# Mutating a minibinder against Enhancer of rudimentary homolog

We start from this 79-residue minibinder: QRISNPGSKANQALWFLKDMGVVPELLSKIRPSLMEKIFTDEDFDRLMEAKTPEEAVEIFEELIEKYEDEIEAEAAAEQ

Its target is Enhancer of rudimentary homolog, from the Closterium peracerosum-strigosum-littorale complex: MNGHTILLLQTAPQKSSCTYIEYPSTAEAIDGLCALFERRLKEMNPGVKNITYDISELYQFMESLPDLTALVLDESICAYVPFDRKRLKELAYQRLSKLAGVQ

A model of the two together, with the target as the first chain:
Amino acid sequence: MNGHTILLLQTAPQKSSCTYIEYPSTAEAIDGLCALFERRLKEMNPGVKNITYDISELYQFMESLPDLTALVLDESICAYVPFDRKRLKELAYQRLSKLAGVQ
Amino acid sequence: QRISNPGSKANQALWFLKDMGVVPELLSKIRPSLMEKIFTDEDFDRLMEAKTPEEAVEIFEELIEKYEDEIEAEAAAEQ
Repeated sequence: MNGHTILLLQTAPQKSSCTYIEYPSTAEAIDGLCALFERRLKEMNPGVKNITYDISELYQFMESLPDLTALVLDESICAYVPFDRKRLKELAYQRLSKLAGVQ
Repeated sequence: QRISNPGSKANQALWFLKDMGVVPELLSKIRPSLMEKIFTDEDFDRLMEAKTPEEAVEIFEELIEKYEDEIEAEAAAEQ
């Protein structure tokens, strides 16, 4: 499942922090979510050139957001399927494991 | 990649509909980028006046019907 993906994101308690981001694929949406976390890490650790993290830190970030949902287009049924944080964590694990060569 | 403007009526309406629990159903009828292109601010305001999930679905379906030709034209252009 790698269809057009809409990431629904609330980053603060205020409703003004609610946005959505459209990605051509689920893989790109997962990369975008990781990039968001990595940007926050860089902001918290200015001056560190090569930031590394355990995947549990990514999971904590995902749980810390007031709202995080993805709608993934399933072309076989022509409909968006909602993915919650649990499913997104599984996809993030699979994506990061693939990039690291650990399958 | 397309990032919504948090201040836009389209973004406000989308999150309003999400709070009503109807977003997966409604966005399966029209992609958010197309909805944002076709629906007017007045249409989004009307959606946000809905008091129940059922009312929101009814209004959304009326908007789909209202813009049927524009939506069909965009679907044809994707072929």

All structures and binding effects here are computed rather than measured, and may be mistaken.

The binder's opening loop runs alongside a target strand, where R2 and S4 pair their backbones with target E22 and Y20. From the binder's first helix, W15 rests against target L8, L9, C18, T19 and D67. Binder V23, P24, L27 and S28 cover a patch formed by target L71, A79, Y80 and P82. We compare each mutant with the best design so far, the reference. Residues are the binder's unless marked as the target's.

1. Should we prioritize E61A when choosing which binders to make? There is no particular reason to; predicted binding is about the same. Position 61 lies in the fifth helix, where neither glutamate nor alanine keeps in touch with the target, so the charge probably matters little. We keep the starting design.

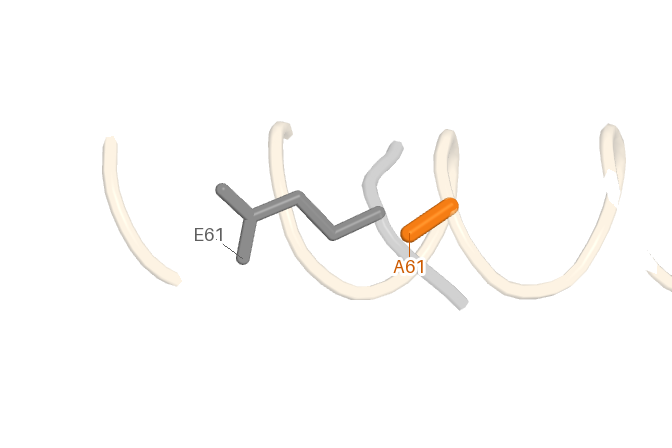
E61A, with the old side chain gray and the new one orange; target residues, blue in other close-ups, are too distant to draw. Only one of the repeated predictions is pictured each time, with dashes for its possible hydrogen bonds; the text follows the consensus of the predictions, so the two can differ.

2. Is K18I+L27W likely to reinforce the interaction? No, it is predicted to undermine it badly. In the reference, K18 in the first helix lies against target L8 and forms a salt bridge with target D67, while loop residue L27 touches target Y80. The mutant cannot be placed reliably. Lost charge or added bulk could be responsible, but we cannot separate them.

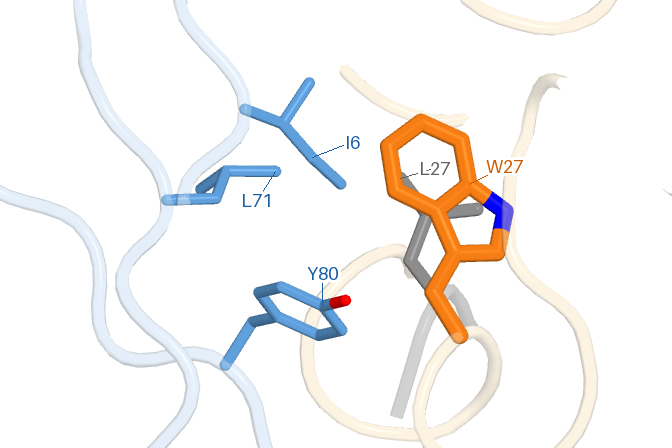
L27W, with target I6, L71 and Y80.

3. Is L14I an upgrade over the reference? Yes, a large upgrade in predicted binding. Both side chains rest on target Y20 from the first helix, so the contacts alone do not explain the gain. Isoleucine branches closer to the backbone and may fit the aromatic ring better. This mutant becomes the reference.

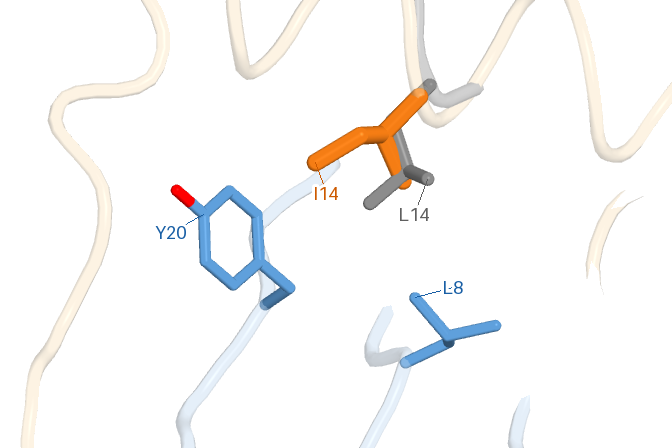
L14I, with target L8 and Y20.

4. What is the predicted binding consequence of K18R? None. Arginine keeps the salt bridge to target D67 and trades packing against target L8 for a hydrogen bond to target T69. The gain and loss may roughly cancel here, and we keep lysine.

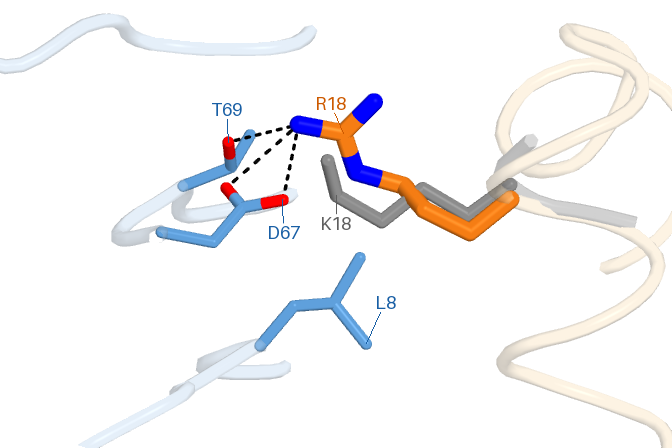
K18R, with target L8, D67 and T69.

5. Does S4I+L27Y make the association less stable? Yes, much less stable in the prediction. I4 loses both of serine's hydrogen bonds to the backbone of target Y20, bonding to target T19 instead. Y27 settles against target I6, L71 and Y80, which leucine only grazes, but R2 and S28 lose their hydrogen bonds to the target. Disrupted strand pairing may outweigh the extra packing, though neither mutation is tested alone.

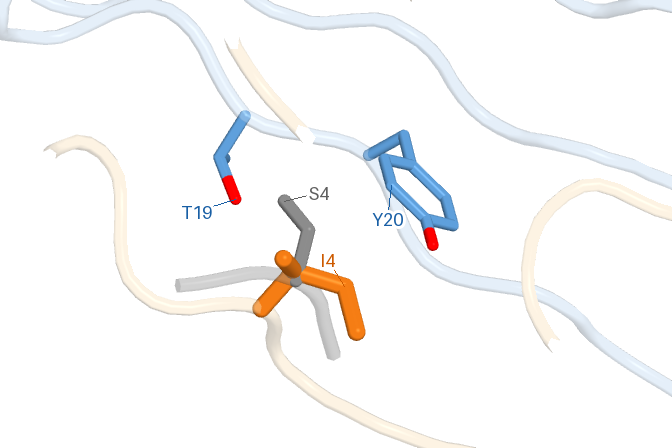
S4I, with target T19 and Y20.

6. Should N11I go to the front of our queue? No, move it back; predicted binding falls sharply. N11, in the first helix, hydrogen-bonds to the backbone of target C18 and touches target Y20. An isoleucine side chain cannot make that bond, which may be why the mutant finds no dependable placement.

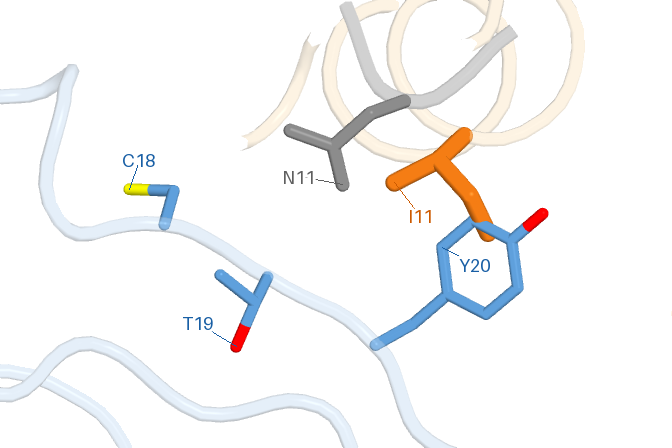
N11I laid onto the earlier design's pose, with target C18, T19 and Y20.

7. Can we expect P6M+I14Y to reinforce the interaction? No, we expect it to be severely undermined. In the reference, loop residue P6 leans on target T19 and I14 on target Y20; how the mutant sits is uncertain. Methionine may loosen a loop that proline stiffens, or tyrosine may crowd the target's ring.

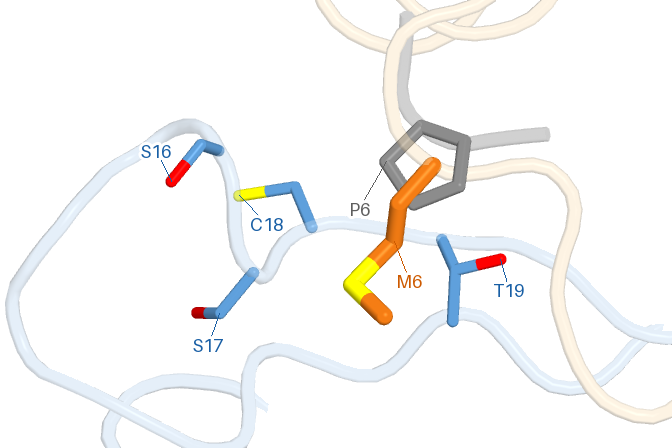
P6M, with target S16, S17, C18 and T19.

8. Does S33L count as an upgrade? No, it is a predicted downgrade. This third-helix position keeps its backbone hydrogen bond to target E22, so the contacts leave the decline unexplained. A greasy side chain may be less welcome than serine beside that acid.

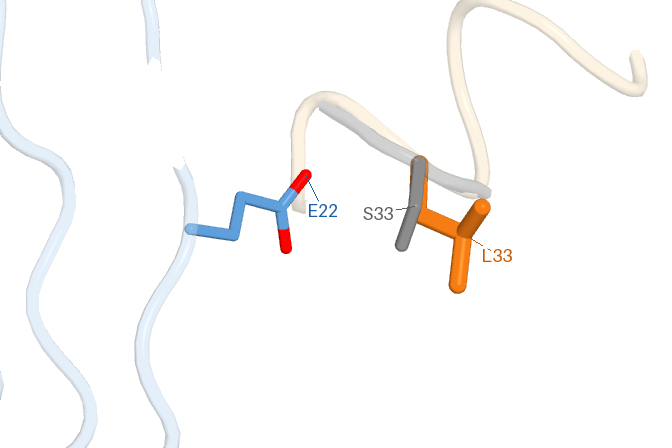
S33L, with target E22.

9. What verdict describes the modelled effect of K18Y on binding? Decline. Tyrosine packs against target L8, D67 and T69 and hydrogen-bonds to the last two, but gives up the salt bridge. Those additional contacts apparently cannot replace what lysine offers beside the aspartate.

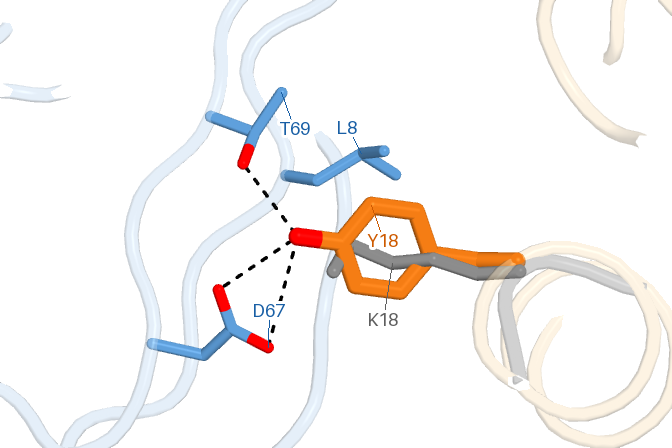
K18Y, with target L8, D67 and T69.

10. Does R2K+R31I destabilize the association? No, it is predicted to become more stable. K2 preserves the backbone pairing with target E22 and also packs against it. In the third helix, position 31 switches from target H4 to target Y80, a reasonable partner for hydrophobic isoleucine. Meanwhile L27 gains contact with target L71, and P32 leaves target E22. We cannot divide the credit, and both mutations join the reference.

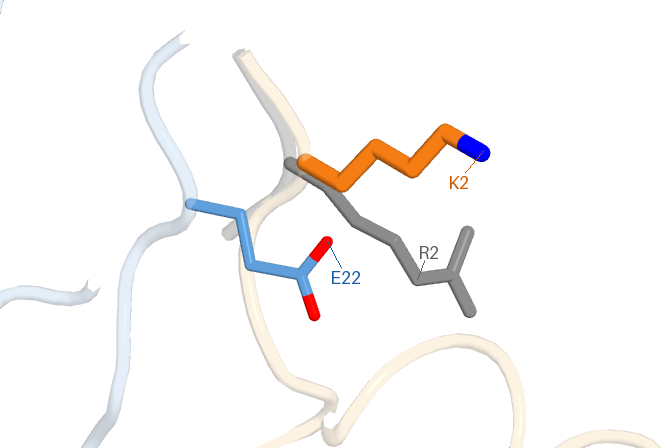
R2K, with target E22.

11. Should we give I3Y+P24R priority? No; computed binding drops steeply. Loop position 3 still touches target I21, and position 24 in the second helix still touches target L71 and P82. The changes lie elsewhere: L27 and I31 switch partners, and S28 leaves target A79. Replacing the rigid proline may reshape that stretch, but this pair alone cannot assign blame.

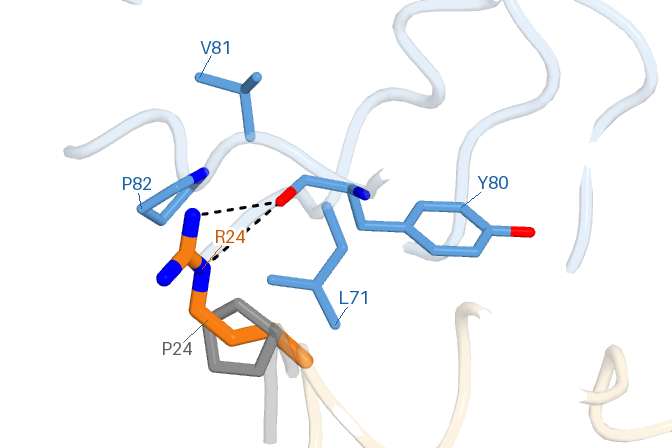
P24R, with target L71, Y80, V81 and P82.

12. Is the interaction likely to be reinforced by P32V? No, it is predicted to be greatly weakened. Proline in the third helix lies against target I6 and Y20, whereas valine touches only the former. P24 and L27 also lose target L71, and E36 approaches the like-charged target E22. The substitution seems to unsettle its neighbours.

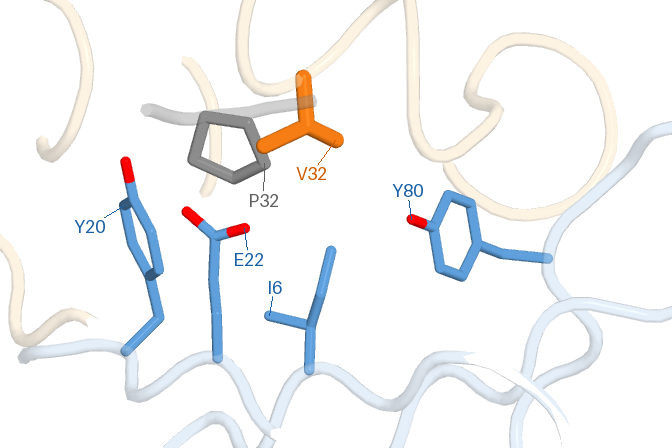
P32V, with target I6, Y20, E22 and Y80.

13. Is S28F+P32V an upgrade on the reference? No, a large predicted downgrade. In its loop, F28 packs against target C78 and A79 but lacks serine's hydrogen bond to the backbone of target Y80. V32 here touches target I6, Y20 and E22. Since P32V alone is already costly, we can say only that phenylalanine fails to rescue it.

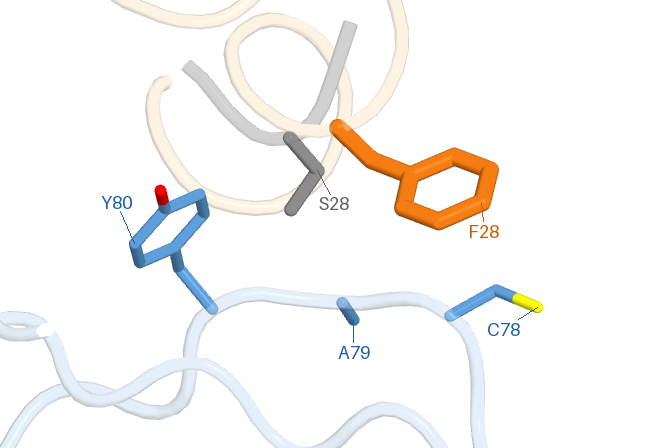
S28F, with target C78, A79 and Y80.

14. What does K18R mean for predicted binding in the present reference? Decline. Arginine again retains target D67 and exchanges target L8 for target T69. The same exchange is neutral before R2K+R31I, so its cost seems to depend on the rest of the binder, in a way these contacts do not reveal.

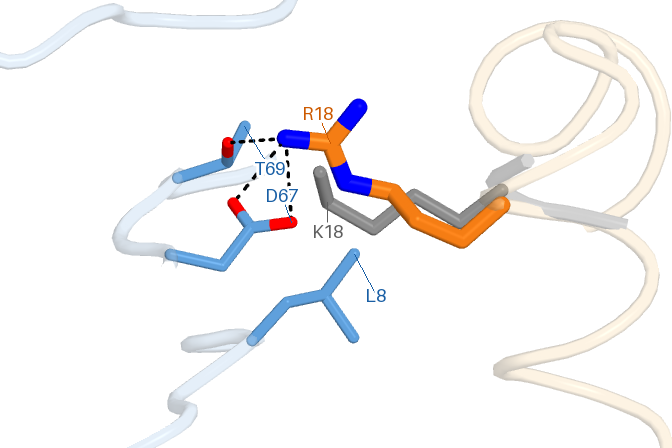
K18R, with target L8, D67 and T69.

15. Does P24R by itself make the complex less stable? Yes, the modelled association is far less stable. Arginine keeps target P82 and hydrogen-bonds to the backbone of target Y80, yet both it and L27 lose target L71. This mutation needs no help from I3Y to do harm. As arginine does touch target L71 in that pair, losing proline's shape is the more consistent explanation.

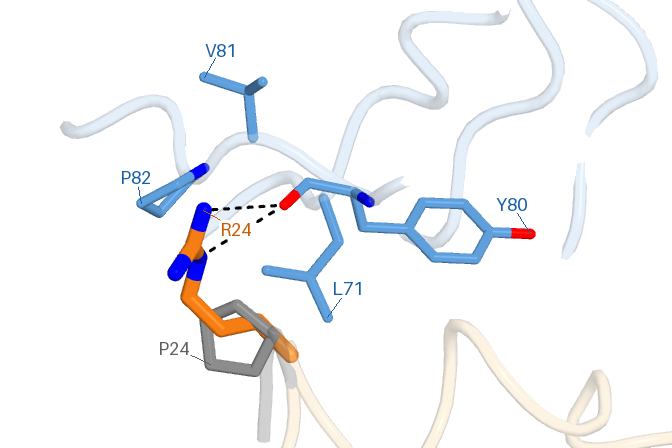
P24R, with target L71, Y80, V81 and P82.

16. Should we prioritize making I3Y+K18R? No, set it aside; predicted binding falls. Y3 rests on target I21 as isoleucine does, R18 again trades target L8 for target T69, and L27 slips off target L71. K18R alone also lowers predicted binding, so tyrosine's own effect remains unclear.

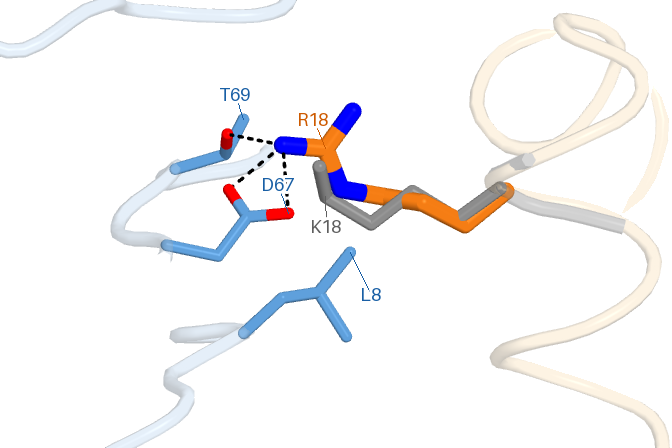
K18R, with target L8, D67 and T69.

17. Is P32L likely to reinforce the interaction? Yes, it is predicted to. Leucine keeps target I6 and gives up target Y20. W15 gains target Q10 and K18 gains target T69, although D19 loses its salt bridge to target K15, and P24 and L27 lose target L71. Valine shares several of these changes, so contacts do not readily explain the contrast; perhaps leucine's longer, more helix-friendly side chain fits better. We carry P32L forward.

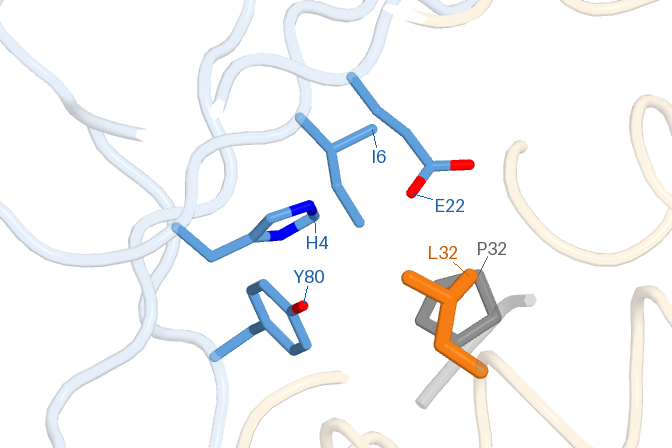
P32L, with the old binder laid onto the new pose, beside target H4, I6, E22 and Y80.

18. Is N11D an upgrade? No, it is a large downgrade in predicted binding. Aspartate is about the size of asparagine and still touches target Y20, but the hydrogen bond to the backbone of target C18 disappears. Like isoleucine, it lacks a side-chain hydrogen-bond donor, which suggests that asparagine's amide is what matters.

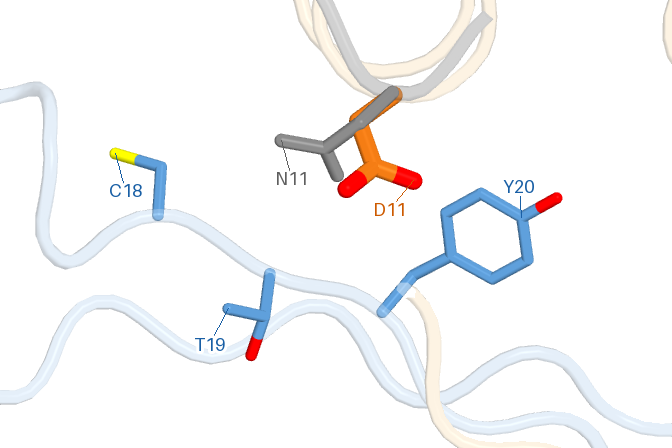
N11D, with target C18, T19 and Y20.

The best design carries R2K+L14I+R31I+P32L, has a confidently modelled interface, and is predicted to bind far better than the start: QKISNPGSKANQAIWFLKDMGVVPELLSKIILSLMEKIFTDEDFDRLMEAKTPEEAVEIFEELIEKYEDEIEAEAAAEQ

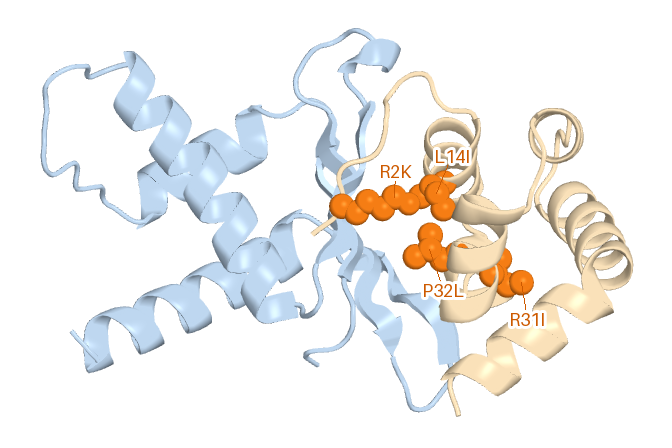
The whole final complex, with the target pale blue, the binder pale orange and the side chains that differ from the start as orange spheres.

What, then, does this target want from a binder? The predictions favor an opening loop that pairs with its strand at target Y20 and E22, as K2 and S4 do. On the first helix they favor asparagine at 11 for the backbone of target C18, isoleucine at 14 against target Y20, and lysine at 18, whose chain covers target L8 while its charge meets target D67. W15 makes broad contact between these, although no mutant tests it.

Farther along, they favor proline at 24 against target P82, leucine at 32 against target I6, and serine over leucine at 33. L27 holds target Y80 through both packing and a backbone hydrogen bond, while K2 and I31 are supported only as a pair. The predictions discourage removing the donor at 11, putting tyrosine or arginine at 18, and using arginine at 24 or valine at 32. Every mutant that adds an aromatic ring fares worse, though mostly alongside another mutation, so fit appears to count for more than bulk.